# Redesigning an antibody against a hemerythrin-like protein

A lone arginine stands among the leucines, histidines and acidic side chains of a mostly helical site on the target, a bacterial hemerythrin-like domain-containing protein. The binder is an antibody Fv. Every structure and outcome here is computed, and none comes from a binding measurement.

Target sequence: MRQHQYLRSLRNKLLHLHACLLQAERINYEQRRGRVSSGELLQLVIEHEQFAWLHRISELIVHIDEMLSADEPILHDDLQELMRDVRELLMPSELGNAFERKYYHALQQEPAAVLAHAEVSKLLASDVEA

Starting design: VH: EVQLVQSGAEVKKPGASVKVSCKASGYTFTDYSMHWVRQAPGQGLEWIGGINPKNGDTFYRRKFQGRVTMTADTSTSTVYMELSSLRSEDTAVYYCARFDLDKTAHVYWGQGTLVTVSS VL: DVQVTQSPSSLSASVGDRVTITCRSSESTEFVDLLRVISWYLHKPGKAPQLLIYEASKRASGVPDRFSGSGSGTDFTLTISSLQPEDFATYYCQQLFMRFRTFGQGTKVEIK

Here is the predicted structure of the unmutated complex.
């Protein structure tokens, strides 16, 4: 798979995973606090501590967008470092760090997130063609 | 009422640093992130980044990564933006801003701080 | 950064004209509902930018109903249904992606 096409595919799968995880957190929030409008949700995603763990994923997405928009060629080492960062982040663990525990519970709660996680993992396991 | 009051104009030489302050009042300082936007003469608006004052977490446009540092002092309800390794193209008016996305969506702007970079 | 592109960069129009400005995002939002939120701003020299439209189509408080926003996915439009003398300004779209914001390059609207 060509480097730019690979990065676009990874970005799209991470966007989908992020949306599934956001939905899981929205459900958790609304169960305790009642329904929220789209504007209220956007404010919560940006400012509220309950949603802060999702920033780790969105920052990877922004990093990929910056790599895709740069004039310079994508270096092999930079691509490999990004892939490693994604693999290391997306490790669900009930007994792990704060992100890993949140991720583990979200995957238990949201079946669509499990499918999205699997799609990212499958892509990370495939070879990148030069 | 929400007010954002910025520090005064600065004149700097290339290679120097500048630190602009933005003092907030009229709301709970730690409930909202503070953003910085600049406009160079004859140019459009450019978002620089922001900071969550509750925990000090920062998020910067990649263009400024490594040159910008934002900090917040909760005891004075003040955000600072420091830009280093200044170049002539950093000449601009710098605004702090608070973006509300709730029911009535609103943006509160500081009055702007002119930073001039010249030899 | 996610890029947004405005069109046109400038235009001249008469009082009463219908004016349309477009904003295009470089990336599709087909997978998620909340990842791209478009706002429109009016900016006059010597004044702070004024929010006109948020969430693509919602008018901010106090904004006249001649201003409307529409669009989804990658393509968004600001329409001024009947241009007034006070609408001479530069208009910016802004994309919000999570905590990150990107302004378009601006559209200068000049009254003939």
């Amino acid at each position: 798979m060509r480097q730019h096409q690979y990065l676009r595919s990874l970005r799209n799968k991470l966007l989908h995973l992020h949306a599934c995880l956001l939905q899981a957190e929205r459900i958790n929030y609304e169960q305790r606090r009642g329904r929220v409008s789209s504007g209220e949700l956007l404010q919560l995603v940006i400012e509220h501590e309950q949603f802060a763990w999702l920033h780790r994923i969105s920052e990877l997405i922004v990093h990929i967008d910056e790599m895709l928009s740069a004039d310079e060629p994508i270096l092999h080492d930079d691509l490999q470092e990004l892939m490693r960062d994604v693999r290391e982040l997306l490790m669900p663990s009930e007994l792990g760090n704060a992100f890993e525990r949140k991720y583990y519970h979200a995957l238990q709660q949201e079946p669509a997130a499990v499918l999205a996680h699997a799609e990212v993992s499958k892509l990370l396991a495939s070879d990148v063609e030069a | 009422e929400v007010q954002l009051v910025q520090s005064g104009a600065e004149v700097k030489k290339p290679g120097a640093s500048v630190k602009v302050s933005c003092k907030a009042s009229g709301y709970t300082f730690t409930d909202y992130s503070m953003h910085w936007v600049r406009q160079a003469p004859g140019q459009g608006l450019e978002w620089i980044g922001g900071i969550n004052p509750k925990n000090g977490d920062t998020f910067y446009r990649r263009k400024f990564q490594g040159r910008v540092t934002m900090t917040a002092d909760t005891s004075t309800s003040t955000v600072y933006m420091e830009l280093s390794s200044l170049r002539s193209e950093d000449t601009a008016v710098y605004y702090c801003a608070r973006f509300d996305l709730d029911k009535t969506a609103h943006v509160y702007w500081g009055q702007g701080t002119l930073v001039t970079v010249s030899s | 950064d996610v890029q947004v592109t405005q069109s046109p960069s400038s235009l001249s129009a008469s009082v009463g004209d219908r004016v349309t400005i477009t904003c295009r995002s470089s990336e599709s939002t087909e997978f998620v509902d909340l990842l791209r939120v478009i706002s429109w701003y009016l900016h006059k020299p010597g004044k702070a930018p004024q929010l006109l439209i948020y969430e693509a189509s919602k008018r901010a408080s106090g904004v006249p109903d001649r201003f409307s926003g529409s669009g989804s996915g990658t393509d968004f439009t600001l329409t001024i249904s009947s241009l007034q003398p006070e609408d001479f300004a530069t208009y910016y779209c802004q994309q919000l992606f999570m905590r990150f914001r990107t302004f378009g390059q601006g559209t200068k609207v000049e009254i003939k």

Numbering is sequential along each chain, and binder residues are labelled heavy or light. Each round tests a substitution in the parent, the best design so far.

Round 1. Light V32E replaces a CDR-L1 valine that rests against target Ala19. The variant ranks far higher and becomes the parent. The glutamate forms a salt bridge with target Arg11 and lies against Leu15. Heavy Leu101 gains contact with target Gln43 and Ile46, while heavy Ser33 loses its hydrogen bonds to target Glu47. The new charge pair probably helps outweigh that loss.

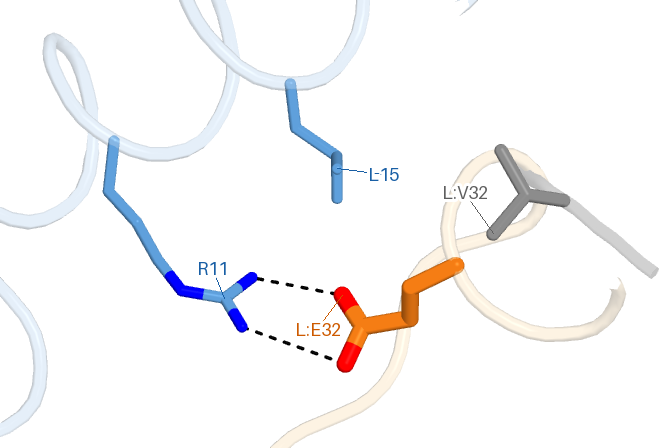
Light V32E, with the old side chain in gray laid onto the new pose, the new one in orange, and target Arg11 and Leu15 in blue. These views use one predicted model apiece and draw its polar contacts as dashes; some don't hold up in repeat predictions, and the text doesn't count them.

Round 2. Light L35M changes a CDR-L1 leucine that only grazes target His18, Leu22 and Leu42. The substitution is predicted to be tolerated, with no clear gain, so the parent stays. Methionine settles against target Leu22, Leu42 and Val45, suggesting that either nonpolar side chain serves this patch.

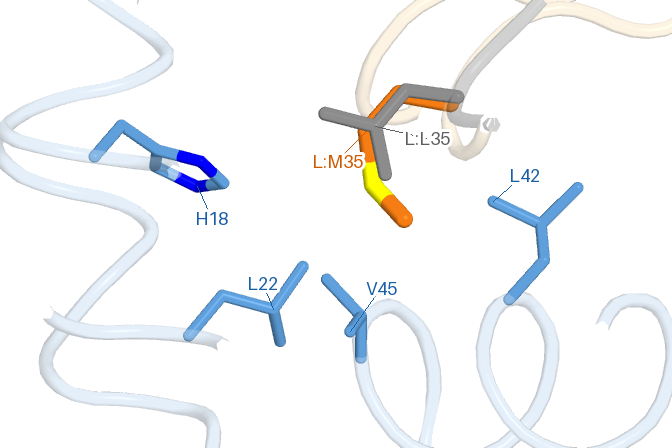
Light L35M with target His18, Leu22, Leu42 and Val45.

Round 3. Light E27Y puts tyrosine in place of a CDR-L1 glutamate that brushes target Arg8. The result is a poorer predicted binder and is set aside. The ring meets target Arg11, Ile61 and Asp65 and hydrogen-bonds to the aspartate, but the pose shifts and light Glu32 loses its salt bridge. That loss may cost more than the added contacts return.

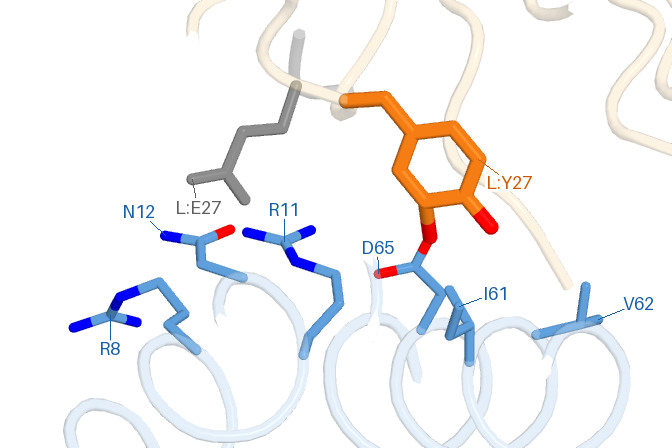
Light E27Y with target Arg8, Arg11, Ile61 and Asp65.

Round 4. Light F100H alters a CDR-L3 phenylalanine lying against target Glu59 and Val62. This is expected to enhance affinity and is carried forward. Histidine keeps the valine contact, and light Arg36 is no longer close to the like charge of target Arg11. A polar ring plausibly suits this acidic stretch better than a hydrophobic one.

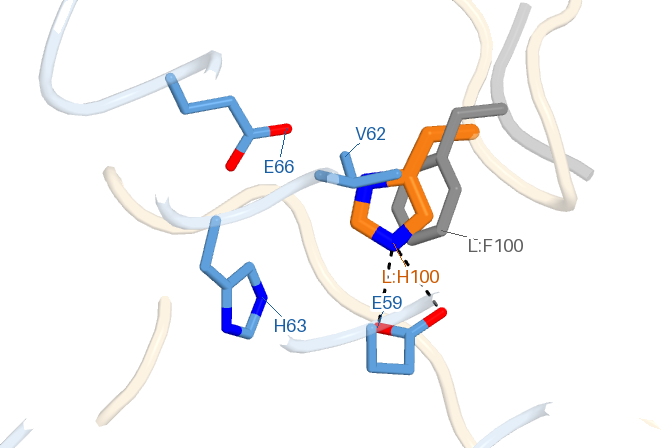
Light F100H with target Glu59, Val62, His63 and Glu66.

Round 5. Light E32Y exchanges the glutamate that pairs with target Arg11, touches Leu15 and sits near the like charge of Asp65. The variant is predicted to bind more weakly, and glutamate stays. Tyrosine preserves the leucine contact but, like the original valine, cannot form a salt bridge, which points to charge as the useful feature here.

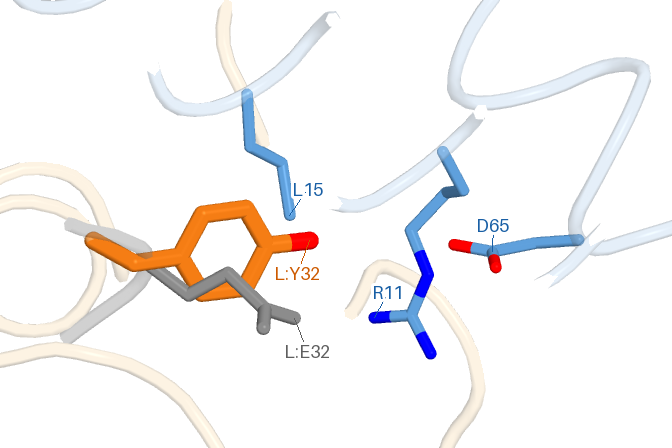
Light E32Y with target Arg11, Leu15 and Asp65.

Round 6. Light M98N swaps a CDR-L3 methionine that contacts target His18, Ser58 and Ile61. The design ranks lower and is dropped. Asparagine hydrogen-bonds to target Ser58 but no longer reaches the histidine or isoleucine. The polar bond apparently does not make up for the packing of a longer side chain.

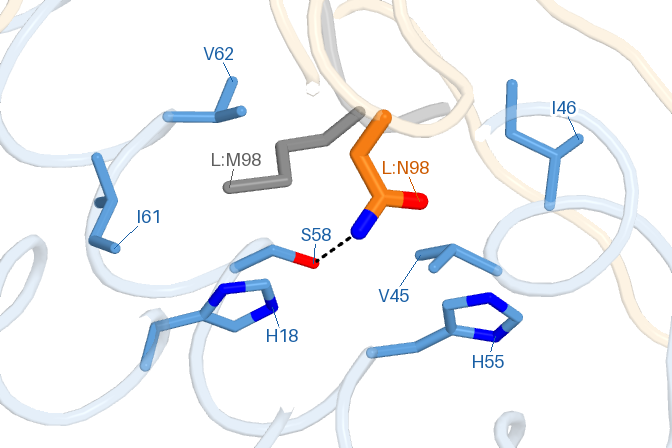
Light M98N with target residues including His18, Ser58 and Ile61.

Round 7. Light R99K replaces a CDR-L3 arginine that lies along target Ile46 and His55, hydrogen-bonds to the histidine and forms a salt bridge with Glu59. Lysine is expected to reduce affinity, so arginine remains. The packing survives, but both polar interactions disappear. Positive charge alone seems insufficient without the reach and geometry of arginine's guanidinium group.

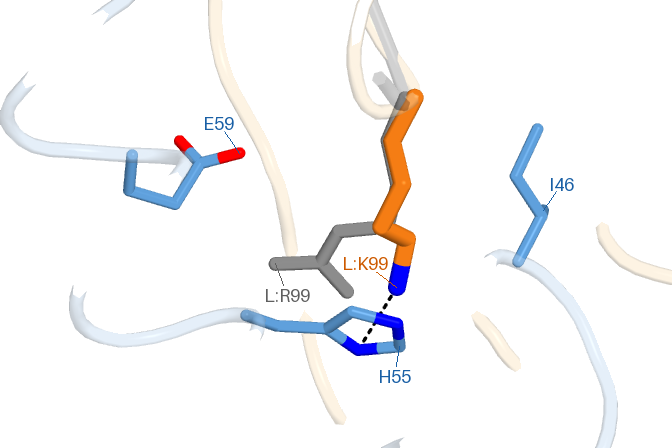
Light R99K with target Ile46, His55 and Glu59.

Round 8. Light F97G changes a CDR-L3 phenylalanine in only marginal contact with target Arg11, Val62 and Asp65. The substitution is predicted to be severely damaging and is discarded. The antibody adopts a different pose, with glycine just skimming target Leu42 and Ile46. The ring's sparse contacts do not explain so large an effect. It may support the shape of the loop, which glycine would make more flexible.

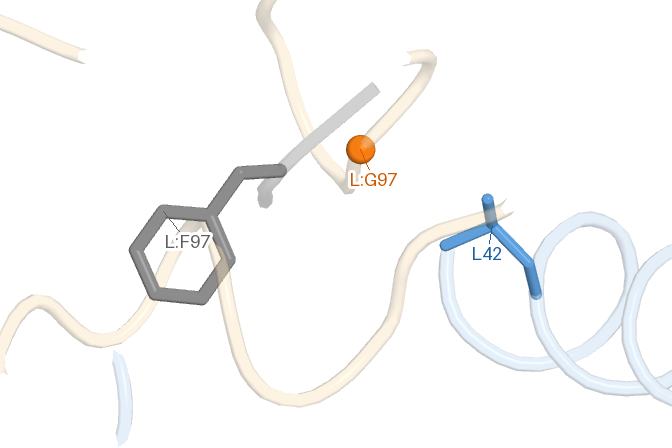
Light F97G with target Leu42, the old binder laid onto the new pose.

Round 9. Light R99F returns to the arginine that engages target Ile46, His55 and Glu59. This variant ranks far lower, leaving the parent unchanged. Phenylalanine sits against target Ile46, His55 and Ser58 in a shifted pose, and heavy Leu101 loses contact with target Ile46 and Glu47. As with lysine, the missing hydrogen bond and salt bridge are a likely cause, now compounded by loss of the charge.

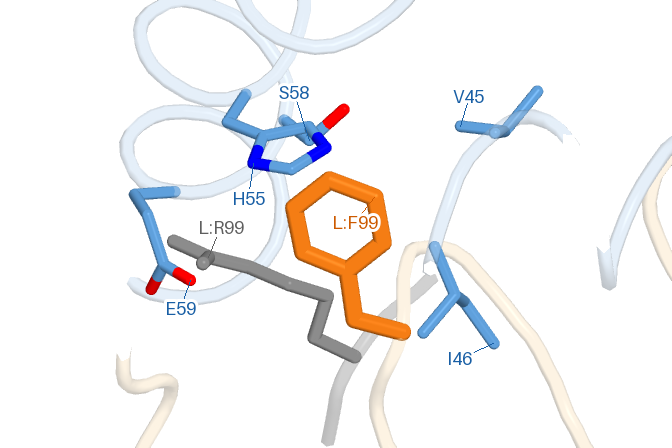
Light R99F with target Val45, Ile46, His55, Ser58 and Glu59.

Round 10. Light F31Y adds a hydroxyl to a CDR-L1 ring that touches target Leu15, His16 and Ala19. The design is predicted to bind more tightly and becomes the parent. Tyrosine nestles among target Leu15, His18, Ala19 and Leu22 and hydrogen-bonds to His18. The benefit probably comes from gaining a polar anchor while retaining aromatic packing.

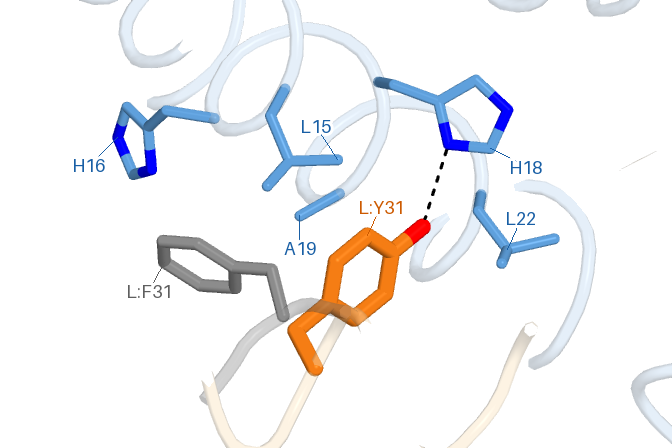
Light F31Y with target Leu15, His16, His18, Ala19 and Leu22.

Round 11. Light Y31R substitutes arginine for that tyrosine, which contacts target Leu15, His18, Ala19 and Leu22. A far poorer predicted binder results, and tyrosine is kept. Arginine makes only a glancing contact with target Asn12. Its charged, flexible side chain appears ill suited to the largely nonpolar patch that both aromatic residues cover.

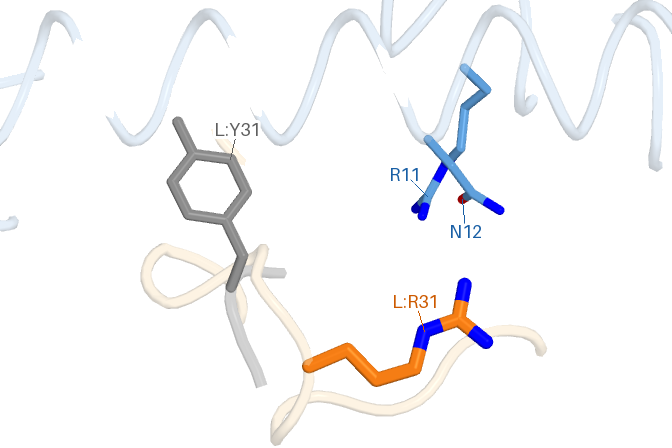
Light Y31R with target Arg11 and Asn12, the old binder laid onto the new pose.

Round 12. Heavy D57E lengthens a CDR-H2 aspartate that scarcely reaches target His55. The ranking is essentially unchanged, and the parent stays. Glutamate makes the same faint contact, so this position is probably too peripheral for the extra length to matter.

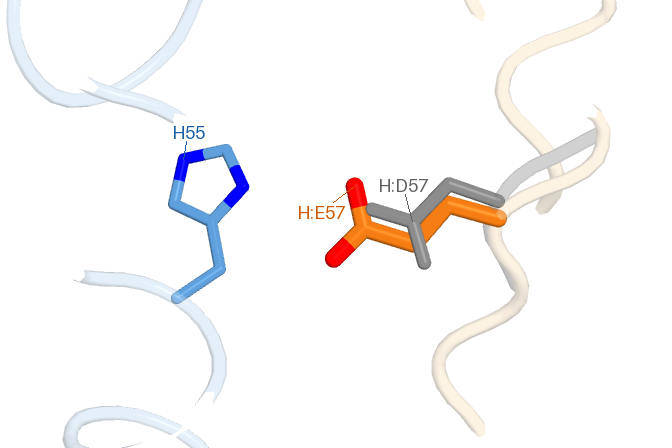
Heavy D57E with target His55.

Round 13. Light L35K revisits the CDR-L1 leucine, which now rests on target Val45. The substitution is predicted to be damaging and is not kept. Lysine finds no stable partner and the pose shifts, separating light Tyr31 from target Leu22 and breaking the salt bridge of light Glu32. Since methionine is tolerated, the position seems to need a nonpolar side chain to help seat the loop.

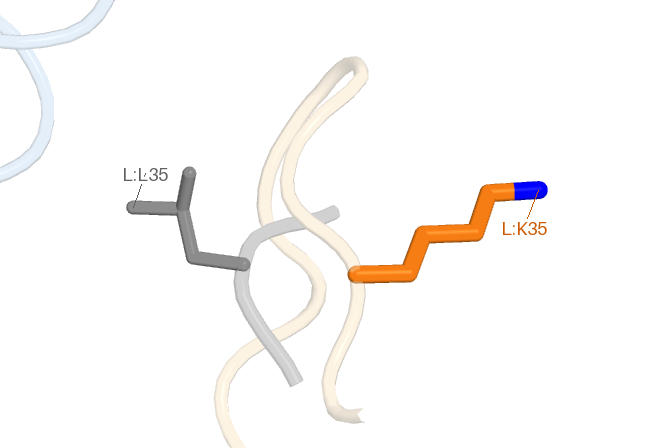
Light L35K, the old binder laid onto the new pose, with no target residue near enough to draw.

Round 14. Light H100L replaces the histidine that, in the current parent, touches target Glu59 and Val62 and hydrogen-bonds to Glu59 and Glu66. Predicted binding is weaker, so histidine stays. Leucine retains only the valine contact, and the pose shifts. Neither leucine nor the original phenylalanine can donate a side-chain hydrogen bond, which may explain why histidine outranks both.

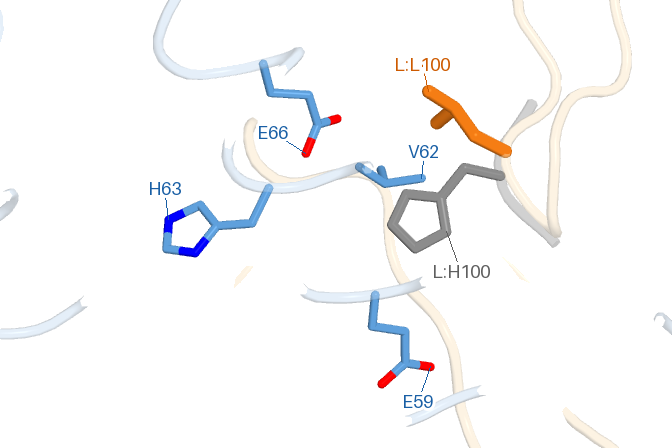
Light H100L with target Glu59, Val62, His63 and Glu66.

Round 15. Light M98W puts tryptophan in place of the methionine now contacting target His18, Ser58 and Val62. This is expected to reduce affinity greatly and is rejected. The indole lies against target His55, Ser58 and Glu59 in a shifted pose. Light Tyr31 trades its hydrogen bond with target His18 for one with His16 and leaves Leu22. Tryptophan is probably too bulky to fit where methionine does.

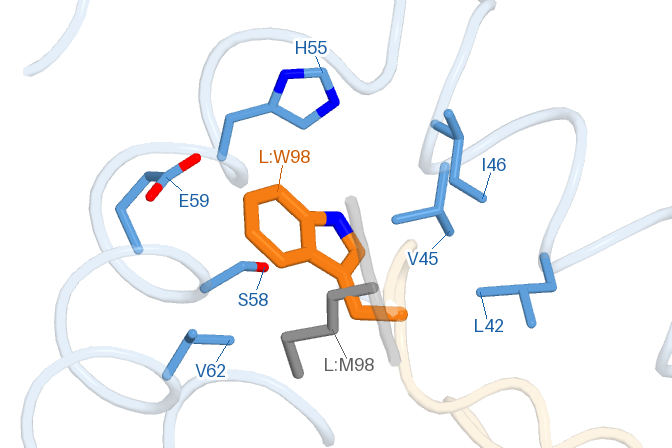
Light M98W with target residues including His55, Ser58, Glu59 and Val62.

The best design carries light F31Y+V32E+F100H. It ranks far higher than the starting design, and its interface is predicted with confidence.

Final design: VH: EVQLVQSGAEVKKPGASVKVSCKASGYTFTDYSMHWVRQAPGQGLEWIGGINPKNGDTFYRRKFQGRVTMTADTSTSTVYMELSSLRSEDTAVYYCARFDLDKTAHVYWGQGTLVTVSS VL: DVQVTQSPSSLSASVGDRVTITCRSSESTEYEDLLRVISWYLHKPGKAPQLLIYEASKRASGVPDRFSGSGSGTDFTLTISSLQPEDFATYYCQQLFMRHRTFGQGTKVEIK

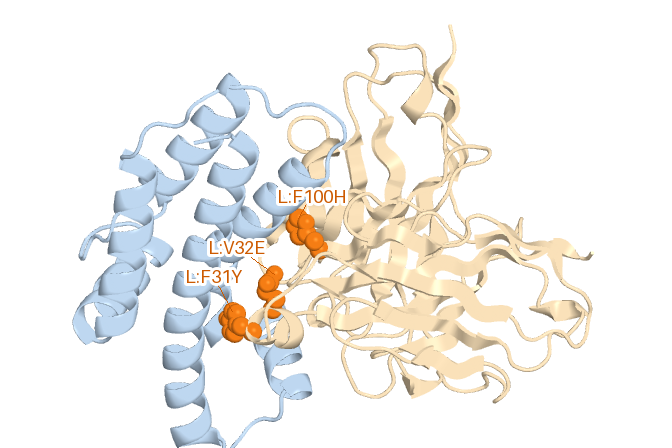
The final complex, with the target in pale blue, the binder in pale orange and the side chains that differ from the start as orange spheres.

The predictions favor an interface carried mainly by two light-chain loops. In CDR-L1, they favor tyrosine at position 31, covering target Leu15, Ala19 and Leu22 while bonding to His18. Light position 32 prefers glutamate opposite target Arg11, and light position 35 accepts leucine or methionine near target Val45.

In light CDR-L3, they favor phenylalanine over glycine at 97 and a flexible, nonpolar methionine at 98. Light Arg99 suits target His55 and Glu59, while light His100 offers hydrogen bonds to target Glu59 and Glu66. Heavy Arg62 and heavy Leu101 also contact the target, but their contributions are untested.

In the light chain, the predictions argue against positive charge at 31 or 35, a short polar or very bulky residue at 98, and even the conservative lysine at 99. They also disfavor extra contacts that come at the cost of established salt bridges and hydrogen bonds.